The target was a DUF6894 domain-containing protein from Bradyrhizobium.

Target sequence: MVRYFFDIRDDTGLYADEEGLEFQTQREAEIEATQTLSGLARDLAAHEDRTDVAIEVRTDAGRVFQAALIFEPPTTKE

Starting antibody Fv, with VH and VL each numbered sequentially: VH: QVQLVQSGAEVKKPGASVKVSCKASGYNITGHTMNWVRQAPGQGLEWMGEIEPANGSTYYDEKFQGRVTMTRDTSISTAYMELSRLRSDDTAVYYCARERYVQFFTLDYWGQGTTVTVSS VL: DIQMTQSPSFLSASVGDRVTITCRASQSIGDELAWYQQKPEKAPKRLIYKASTLDSGVPSRFSGSGSGTEFTLTISSLQPEDFATYYCQQNYDARLTFGQGTKLEIK

The two are predicted to dock like this:
């Protein structure tokens, strides 16, 4: 079991995960991150105020994976 | 350790408003969505809405749209829920609950609850 | 709106019994379901997330299964501290919904 930390980055800054989750493999942590990002997309749509979000996955040894969602709402003021 | 501490019990008359506070400690509130859930006496859990404390963005259940306002003050790590035009059927225990981005949409920590009684 | 229906609403059982509580979603929600335990006059406590993953510190007699529209919570050998009300909750939609609850009482 390795502890993975799931930091979230958006246009206001980086929100570090100080708690983490344990997984047996990095692939499991990557799947968790991808599923979390998909769910965040649904949440961002409901709130209508976010455009971009990234999940940066790390262990105590360093960064191991990252994924991002780019959100360009068509109704925002130019 | 993560802890959510809510304001004390309230007794209100119909037509009044109530504002419940939820003070977070042991984590940075800007990294987690805060949810509000209520439970009438002898009844199940009813989701009211959520707020993203980083930017103040809210999403309310249709049942409460127009009567509920969720806010926060990140400088004191506190979320608020205000319910206006109270009716007797708003009598309930009101909970704040933290949503963790990882383990997504699940409510991992709950406040102790705030009893709001609406009576003539 | 995703409706969550629990069965039974009320269950009477003895210490040592195996009990099963069912939760049905009005549409497919994949594995995006959590289970909560609530004791009288206490806040709910998360037991299970992603249908089958036990939260930290939850006894192994609790297990969850299911995907799509049908989910179960099982307690393999009921203990005195397990008498409580249990709720399922879908997290497939941003608008969270709970089942109506299953009250588990001592026979």
């Amino acid at each position: 079991m390795v502890r993975y930390f799931f930091d979230i980055r958006d246009d206001t800054g980086l929100y570090a995960d100080e708690e983490g989750l344990e997984f047996q493999t990095q692939r499991e942590a990557e799947i968790e991150a991808t599923q979390t990002l998909s769910g965040l997309a649904r949440d961002l749509a409901a709130h209508e105020d976010r455009t971009d979000v990234a999940i940066e996955v790390r262990t105590d040894a360093g960064r191991v994976f990252q994924a991002a969602l780019i959100f360009e709402p068509p109704t925002t003021k130019e | 350790q993560v802890q959510l501490v809510q304001s004390g019990a309230e007794v209100k008359k119909p037509g009044a408003s109530v504002k419940v506070s939820c003070k977070a400690s042991g984590y940075n509130i800007t990294g987690h969505t805060m949810n509000w859930v209520r439970q009438a006496p002898g009844q199940g859990l009813e989701w009211m809405g959520e707020i993203e404390p980083a930017n103040g963005s809210t999403y309310y259940d249709e049942k409460f749209q127009g009567r509920v306002t969720m806010t926060r003050d990140t400088s004191i790590s506190t979320a608020y829920m205000e319910l206006s035009r109270l009716r007797s059927d708003d009598t309930a225990v009101y909970y704040c609950a933290r949503e963790r981005y990882v383990q997504f949409f699940t409510l991992d920590y709950w406040g102790q609850g705030t009893t709001v009684t609406v009576s003539s | 709106d995703i409706q969550m229906t629990q069965s039974p609403s009320f269950l009477s059982a003895s210490v040592g019994d195996r009990v099963t509580i069912t939760c049905r979603a009005s549409q497919s929600i994949g594995d995006e379901l959590a289970w909560y335990q609530q004791k009288p006059e206490k806040a709910p406590k998360r037991l299970i997330y992603k249908a089958s993953t036990l939260d930290s510190g939850v006894p192994s007699r609790f297990s969850g299964s299911g995907s799509g529209t049908e989910f179960t919570l099982t307690i393999s050998s009921l203990q005195p501290e397990d008498f409580a009300t249990y709720y399922c909750q879908q997290n497939y939609d941003a608008r969270l919904t709970f089942g109506q609850g299953t009250k588990l009482e001592i026979k």

All structures and binding outcomes described here were predicted by computation, and none was measured in an experiment.

## Variant 1: VH S57N

VH Ser57, in CDR-H2, lay against target His47 and formed a hydrogen bond with it. Changing it to asparagine left the rank about level with the starting design, which remained the baseline. Asn57 made no steady contact, and VH Glu50 and Glu52 also stopped packing against the histidine. VL Tyr92 gained packing with target Arg42, which may have compensated.

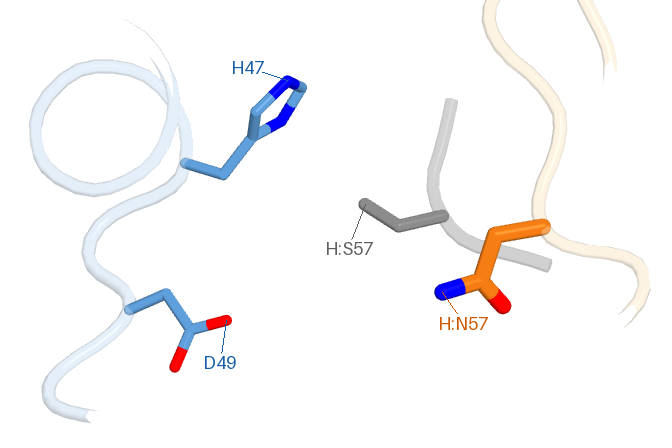
VH S57N is shown with the old side chain in gray, the new one in orange, and target His47 and Asp49 in blue. Each close-up shows one of several predicted models, with close polar atoms joined by dashes; the text counts only contacts that most of the models share.

## Variant 2: VH G31T and A54Y

VH Gly31 in CDR-H1 only grazed target Tyr15, while VH Ala54 in CDR-H2 rested against it. Enlarging them to threonine and tyrosine made no appreciable difference to predicted binding. Both new residues packed against Tyr15, so there appeared to be room for bulk here but little reward for it.

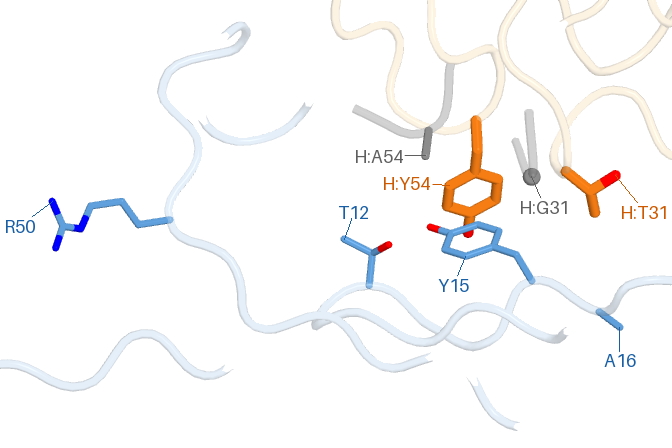
VH A54Y and G31T are shown with target Thr12, Tyr15, Ala16 and Arg50.

## Variant 3: VH Y59N and F105Y

VH Tyr59 in CDR-H2, which covered target Ala46 and His47, became asparagine, and VH Phe105 in CDR-H3, which lay on target Gly39, became tyrosine. The variant ranked lower than the baseline. It could not be placed on the target with confidence, leaving its contacts unknown. Added polarity at either packing site might have been responsible.

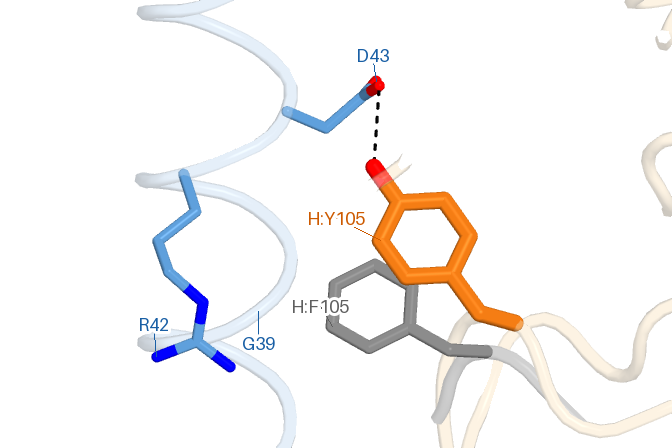
VH F105Y is shown with target Gly39, Arg42 and Asp43.

## Variant 4: VH Y101W

Tryptophan replaced VH Tyr101, a CDR-H3 residue seated against target Ile8 and Leu40. Predicted binding was essentially unchanged. The larger ring kept both partners, although the salt bridge between VL Lys50 and target Glu32 was lost. This aliphatic patch seemed to accept a larger aromatic group without needing one.

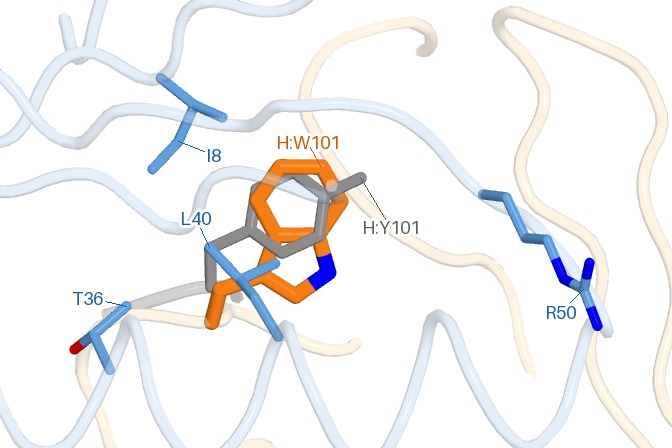
VH Y101W is shown with target Ile8, Thr36, Leu40 and Arg50.

## Variant 5: VH H32K

VH His32 in CDR-H1, in marginal contact with target Glu19, was changed to lysine. The result was neither a predicted gain nor a loss. Despite its complementary charge, Lys32 scarcely reached the glutamate. Elsewhere, VH Ser57 lost its packing with target His47 and VL Lys50 its salt bridge, perhaps offset by relief of the repulsion between VH Glu99 and target Asp43.

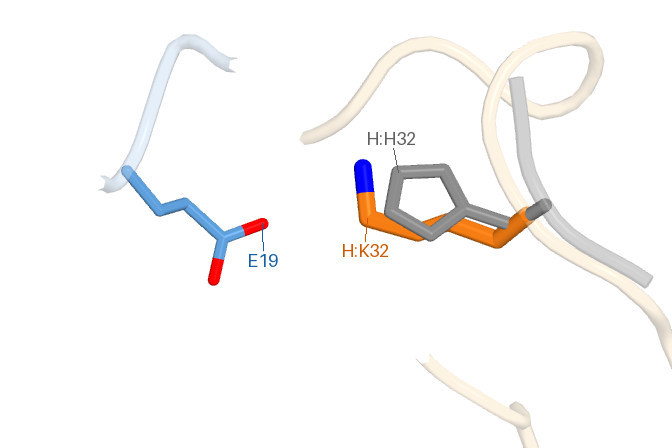
VH H32K is shown with target Glu19.

## Variant 6: VH A54G and VL E32D

Both changes shortened a side chain: VH Ala54 had touched target Tyr15, and VL Glu32, in CDR-L1, had formed a salt bridge with target Arg42. The variant ranked alongside the baseline. VL Asp32 preserved the bridge, whereas VH Gly54 lost its contact and VL Lys50 released target Glu32 and Gln35. None of the lost interactions appeared indispensable.

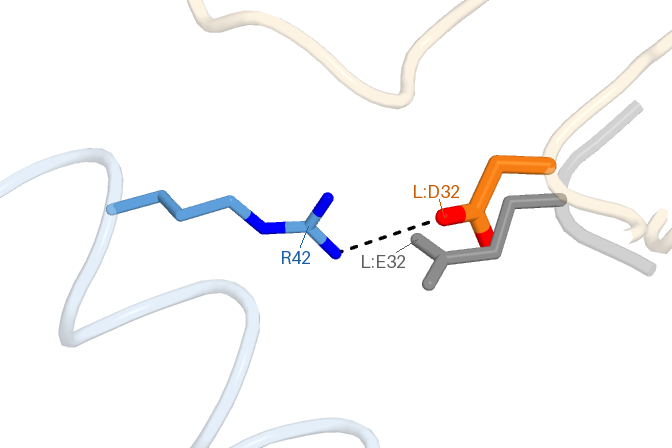
VL E32D is shown with target Arg42.

## Variant 7: VH Q103K and VL E32N

VH Gln103 in CDR-H3, which leaned on target Leu21, became lysine, while VL Glu32, the partner of target Arg42, became asparagine. Predicted binding stayed about the same. VH Lys103 still met the leucine, presumably through its methylene groups, but VL Asn32 hardly touched the arginine. The lost salt bridge may have been worth little, unless the lysine made up for it.

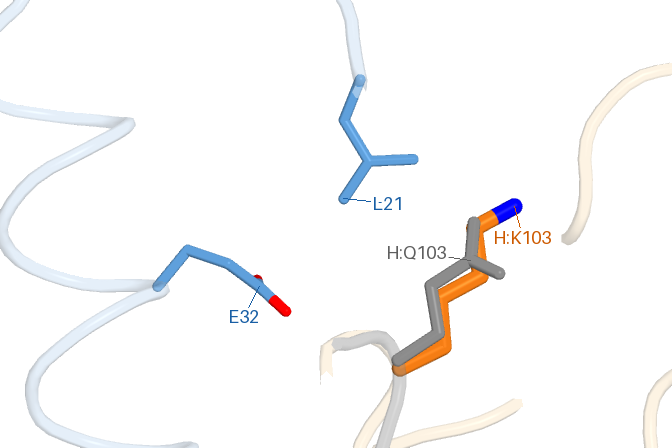
VH Q103K is shown with target Leu21 and Glu32.

## Variant 8: VH Y59F

This change removed the hydroxyl from VH Tyr59, which sat against target Ala46 and His47. By the score, variant and baseline were comparable. Phe59 retained both contacts, suggesting that the position worked through its nonpolar surface and had little use for the hydroxyl.

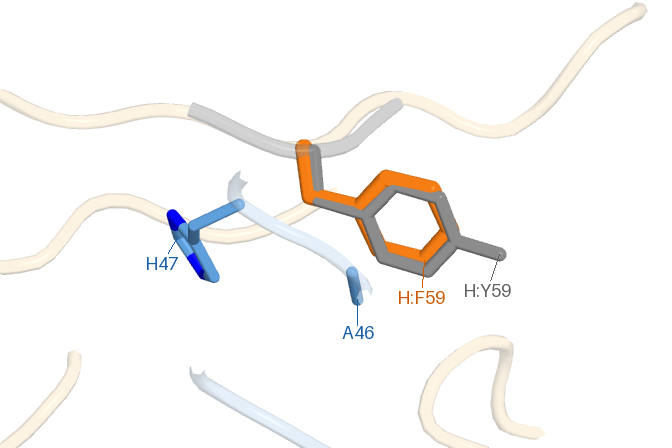
VH Y59F is shown with target Ala46 and His47.

## Variant 9: VH Y27P and G31D

In CDR-H1, VH Tyr27 and Gly31 made only glancing contact with target Glu19 and Tyr15, respectively. Replacing them with proline and aspartate gave a predicted loss. No reliable bound structure emerged to explain it. Proline may have distorted the loop, or the acidic target stretch from Asp17 to Glu19 may have repelled the aspartate.

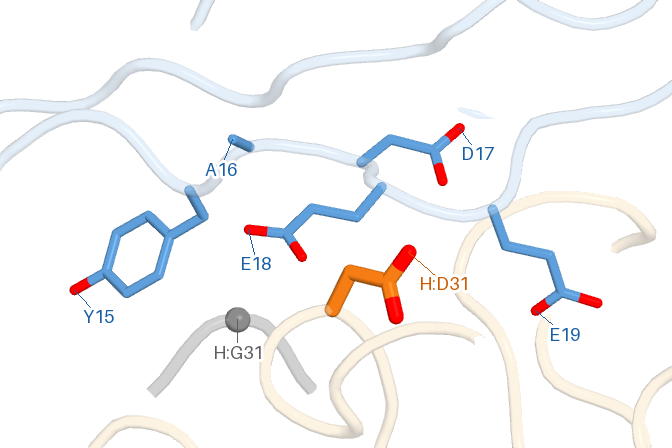
VH G31D is shown with target Tyr15 through Glu19.

## Variant 10: VH E50R and Q103I

VH Glu50 in CDR-H2 packed and hydrogen-bonded with target His47 but lay near the like charge of target Asp43. It became arginine, and VH Gln103, on target Leu21, became isoleucine. The rank hardly moved. VH Arg50 engaged its neighbors only faintly, and VH Glu52 and Ser57 lost hold of His47. New packing, of VH Ile103 with target Phe6 and VL Tyr92 with target Arg42, possibly balanced these losses.

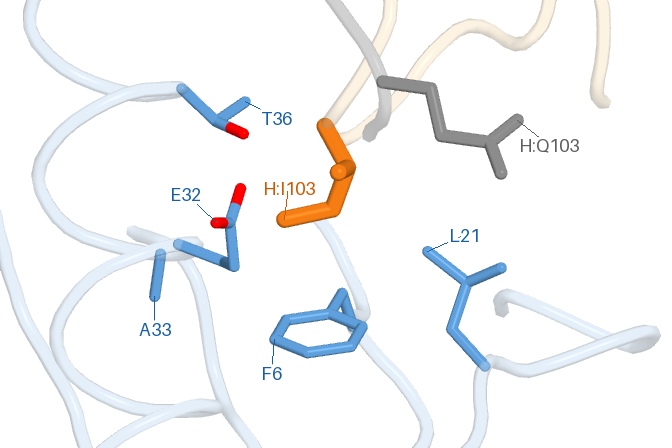
VH Q103I is shown with target Phe6, Leu21, Glu32, Ala33 and Thr36.

## Variant 11: VH Y101P

Proline took the place of VH Tyr101 against target Ile8 and Leu40. The change was expected neither to help nor to hurt. Pro101 reached Ile8 but no longer Leu40, which implied that a compact nonpolar residue could stand in for the aromatic ring.

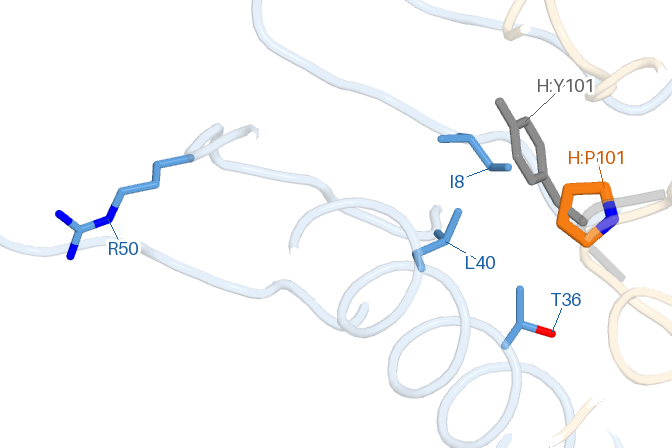
VH Y101P is shown with target Ile8, Thr36, Leu40 and Arg50.

## Variant 12: VH Y59L and Y101F

VH Tyr59, on target Ala46 and His47, became leucine, and VH Tyr101, on target Ile8 and Leu40, became phenylalanine. The variant was superior by the score, and both changes entered the baseline. Each new residue kept its predecessor's partners, while VH Ser57 lost its packing with His47 but kept the hydrogen bond. Fully nonpolar side chains may have been easier to bury, although neither change was tested alone.

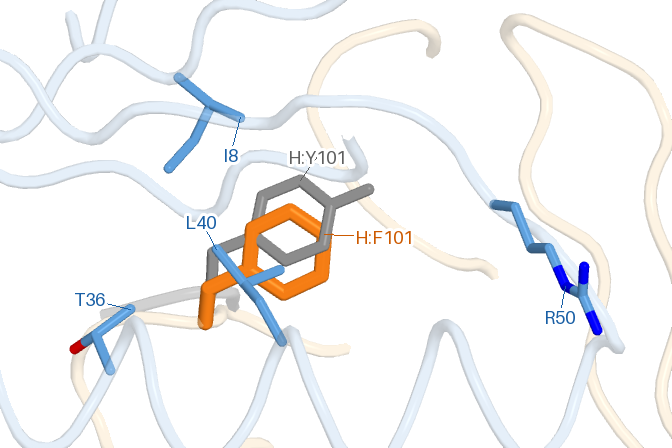
VH Y101F is shown with target Ile8, Thr36, Leu40 and Arg50.

## Variant 13: VH E52Q and V102R

VH Glu52 in CDR-H2 touched target His47 close to the acidic Asp43 and Asp49, and VH Val102 in CDR-H3 contacted target Phe6 and Leu21. With glutamine and arginine in their places, predicted binding roughly matched the new baseline. Gln52 kept its packing and hydrogen-bonded to Asp43, while Arg102 left the hydrophobic pair for a salt bridge with target Asp17. The polar gains may simply have paid for the lost nonpolar contact.

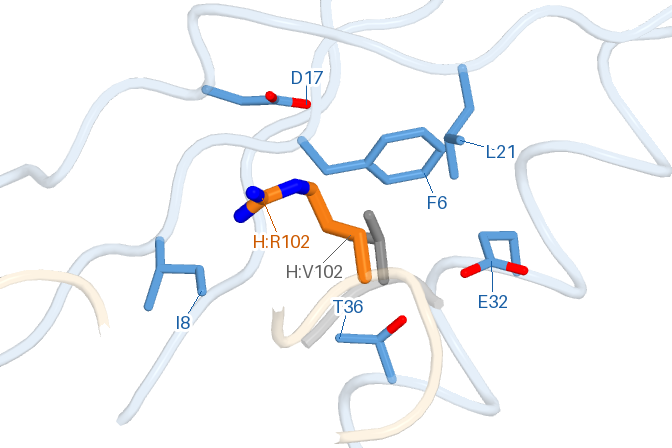
VH V102R is shown with target residues including Phe6, Asp17 and Leu21.

## Variant 14: VH S57N

Asparagine again replaced VH Ser57, whose link to target His47 was now just a hydrogen bond. Predicted binding was weaker. As before, Asn57 found no lasting partner. Since the same change had been neutral in the starting design, the bond perhaps mattered more once nearby VH Tyr59 had become leucine.

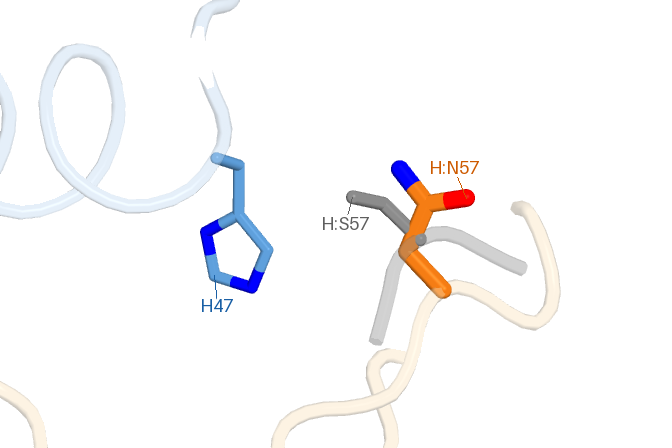
VH S57N is shown with target His47.

## Variant 15: VH S57Y and F105L

VH Ser57, bonded to target His47, became tyrosine, and VH Phe105, then lying across target Gly39 and Leu40, became leucine. This pair was inferior by the score. The modelled complex was too uncertain to assign contacts. Loss of either the serine's hydrogen bond or the ring's fit against the helix was a plausible cause.

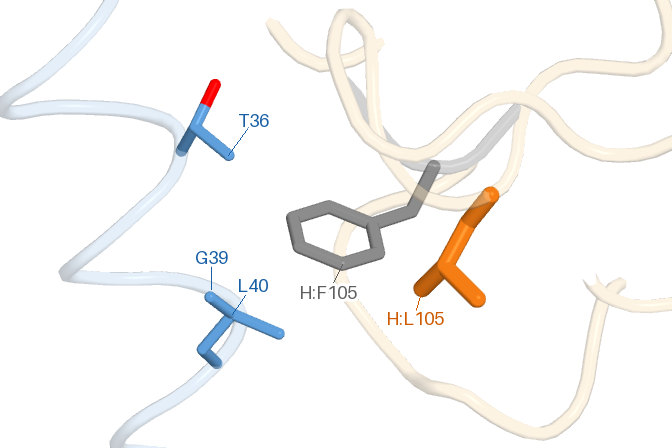
VH F105L is shown with target Thr36, Gly39 and Leu40.

## Variant 16: VL E32K

Lysine reversed the charge of VL Glu32, which had been paired with target Arg42. The predicted gain was large, and the variant became the baseline. VL Lys32 itself only brushed target Gln35, and the new interactions arose in CDR-H3. VH Val102 packed against target Glu32, VH Gln103 formed a backbone hydrogen bond with that residue, and VH Phe104 settled on target Gly39.

The lysine probably acted indirectly, allowing the loop to seat more closely on the helix. Asparagine had removed the same acid without benefit, albeit beside another change, so the lysine's length or its positive charge near an acidic target may have mattered.

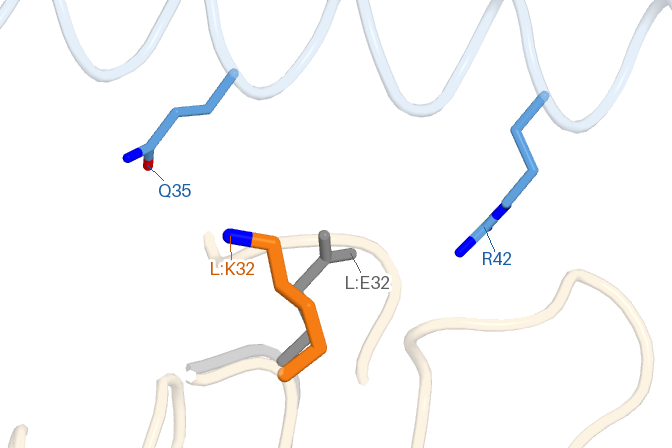
VL E32K is shown with target Gln35 and Arg42.

## Variant 17: VH E52L

VH Glu52, resting against target His47, was changed to leucine. The variant ranked far lower than the baseline. Leu52 kept the local contact, and VH Glu99 gained a salt bridge with target Arg42. However, the bridges from VH Arg100 to target Glu19 and from VL Lys50 to target Glu32 disappeared, as did the contact of VH Phe104 with target Gly39. Given the earlier tolerance of glutamine, the site seemed to need polarity more than charge, though the distant losses had no evident explanation.

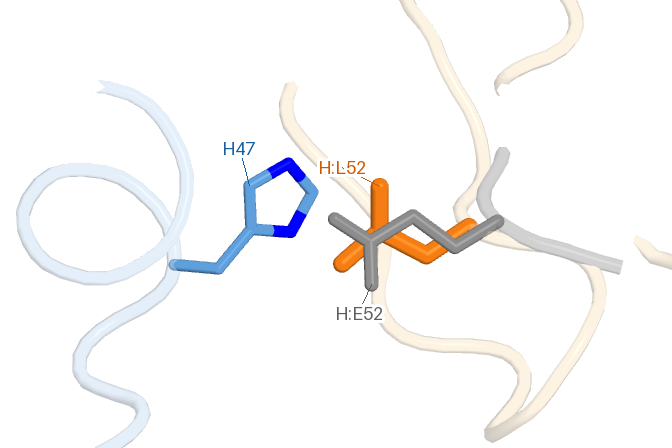
VH E52L is shown with target His47.

## Variant 18: VH H32S and F105L

VH His32, at the fringe of target Glu19, became serine, and VH Phe105, now spanning target Thr36, Gly39 and Leu40, became leucine. Predicted binding was much weaker, and the baseline stood. Ser32 had no stable contact, and Leu105 only skimmed target Arg42 and Asp43. VH Arg100 and Val102 also lost packing with target Leu21 and Glu32, respectively. A flat ring probably suited the helix surface left open by glycine, but the serine's share of the loss could not be separated.

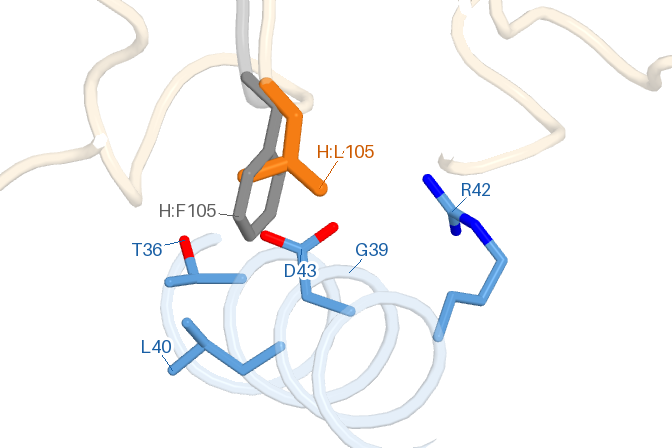
VH F105L is shown with target Thr36, Gly39, Leu40, Arg42 and Asp43.

## The final design and the target's preferences

The best design was variant 16, which carried VH Y59L, VH Y101F and VL E32K. It ranked far higher than the start, and its interface was predicted with confidence.

Final sequence: VH: QVQLVQSGAEVKKPGASVKVSCKASGYNITGHTMNWVRQAPGQGLEWMGEIEPANGSTLYDEKFQGRVTMTRDTSISTAYMELSRLRSDDTAVYYCARERFVQFFTLDYWGQGTTVTVSS VL: DIQMTQSPSFLSASVGDRVTITCRASQSIGDKLAWYQQKPEKAPKRLIYKASTLDSGVPSRFSGSGSGTEFTLTISSLQPEDFATYYCQQNYDARLTFGQGTKLEIK

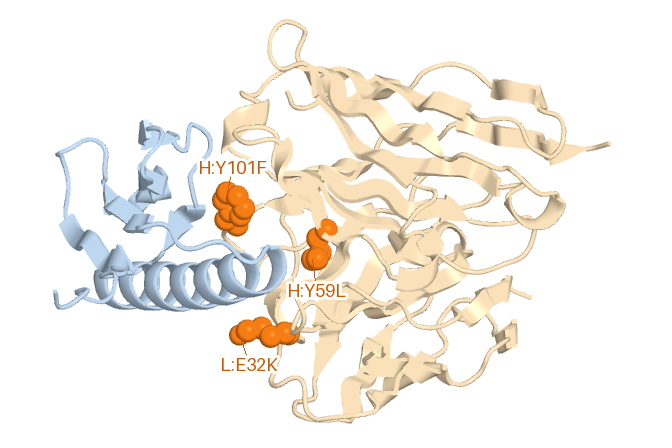
The final complex is shown with the target in pale blue, the binder in pale orange and the changed side chains as orange spheres.

The predictions favored a largely nonpolar CDR-H3 core, with VH Phe101 on target Ile8 and Leu40, VH Val102 on target Phe6 and Leu21, and VH Phe104 and Phe105 around target Gly39. VH positions 101 to 103 tolerated varied side chains, whereas every variant that replaced Phe105 ranked lower, though each carried a second change.

Around this core, the preferred design met acidic groups with basic ones: VH Arg98 and Arg100 at target Glu19, the latter also at Asp17, and VL Lys50 at target Glu32. Lysine at VL position 32 was favored even at the cost of a salt bridge, and target Arg42 was held by backbone hydrogen bonds with VL Asn91 and Tyr92. Target His47 was best served by a nonpolar residue at VH 59, a small hydrogen-bonding one at VH 57 and a polar one at VH 52.

The predictions argued against leucine at VH 52 and, once VH Leu59 and Phe101 were present, against enlarging VH Ser57. With less certainty, because the changes came in pairs, they also disfavored asparagine at VH 59, proline at VH 27 together with aspartate at VH 31, and giving up VH Phe105.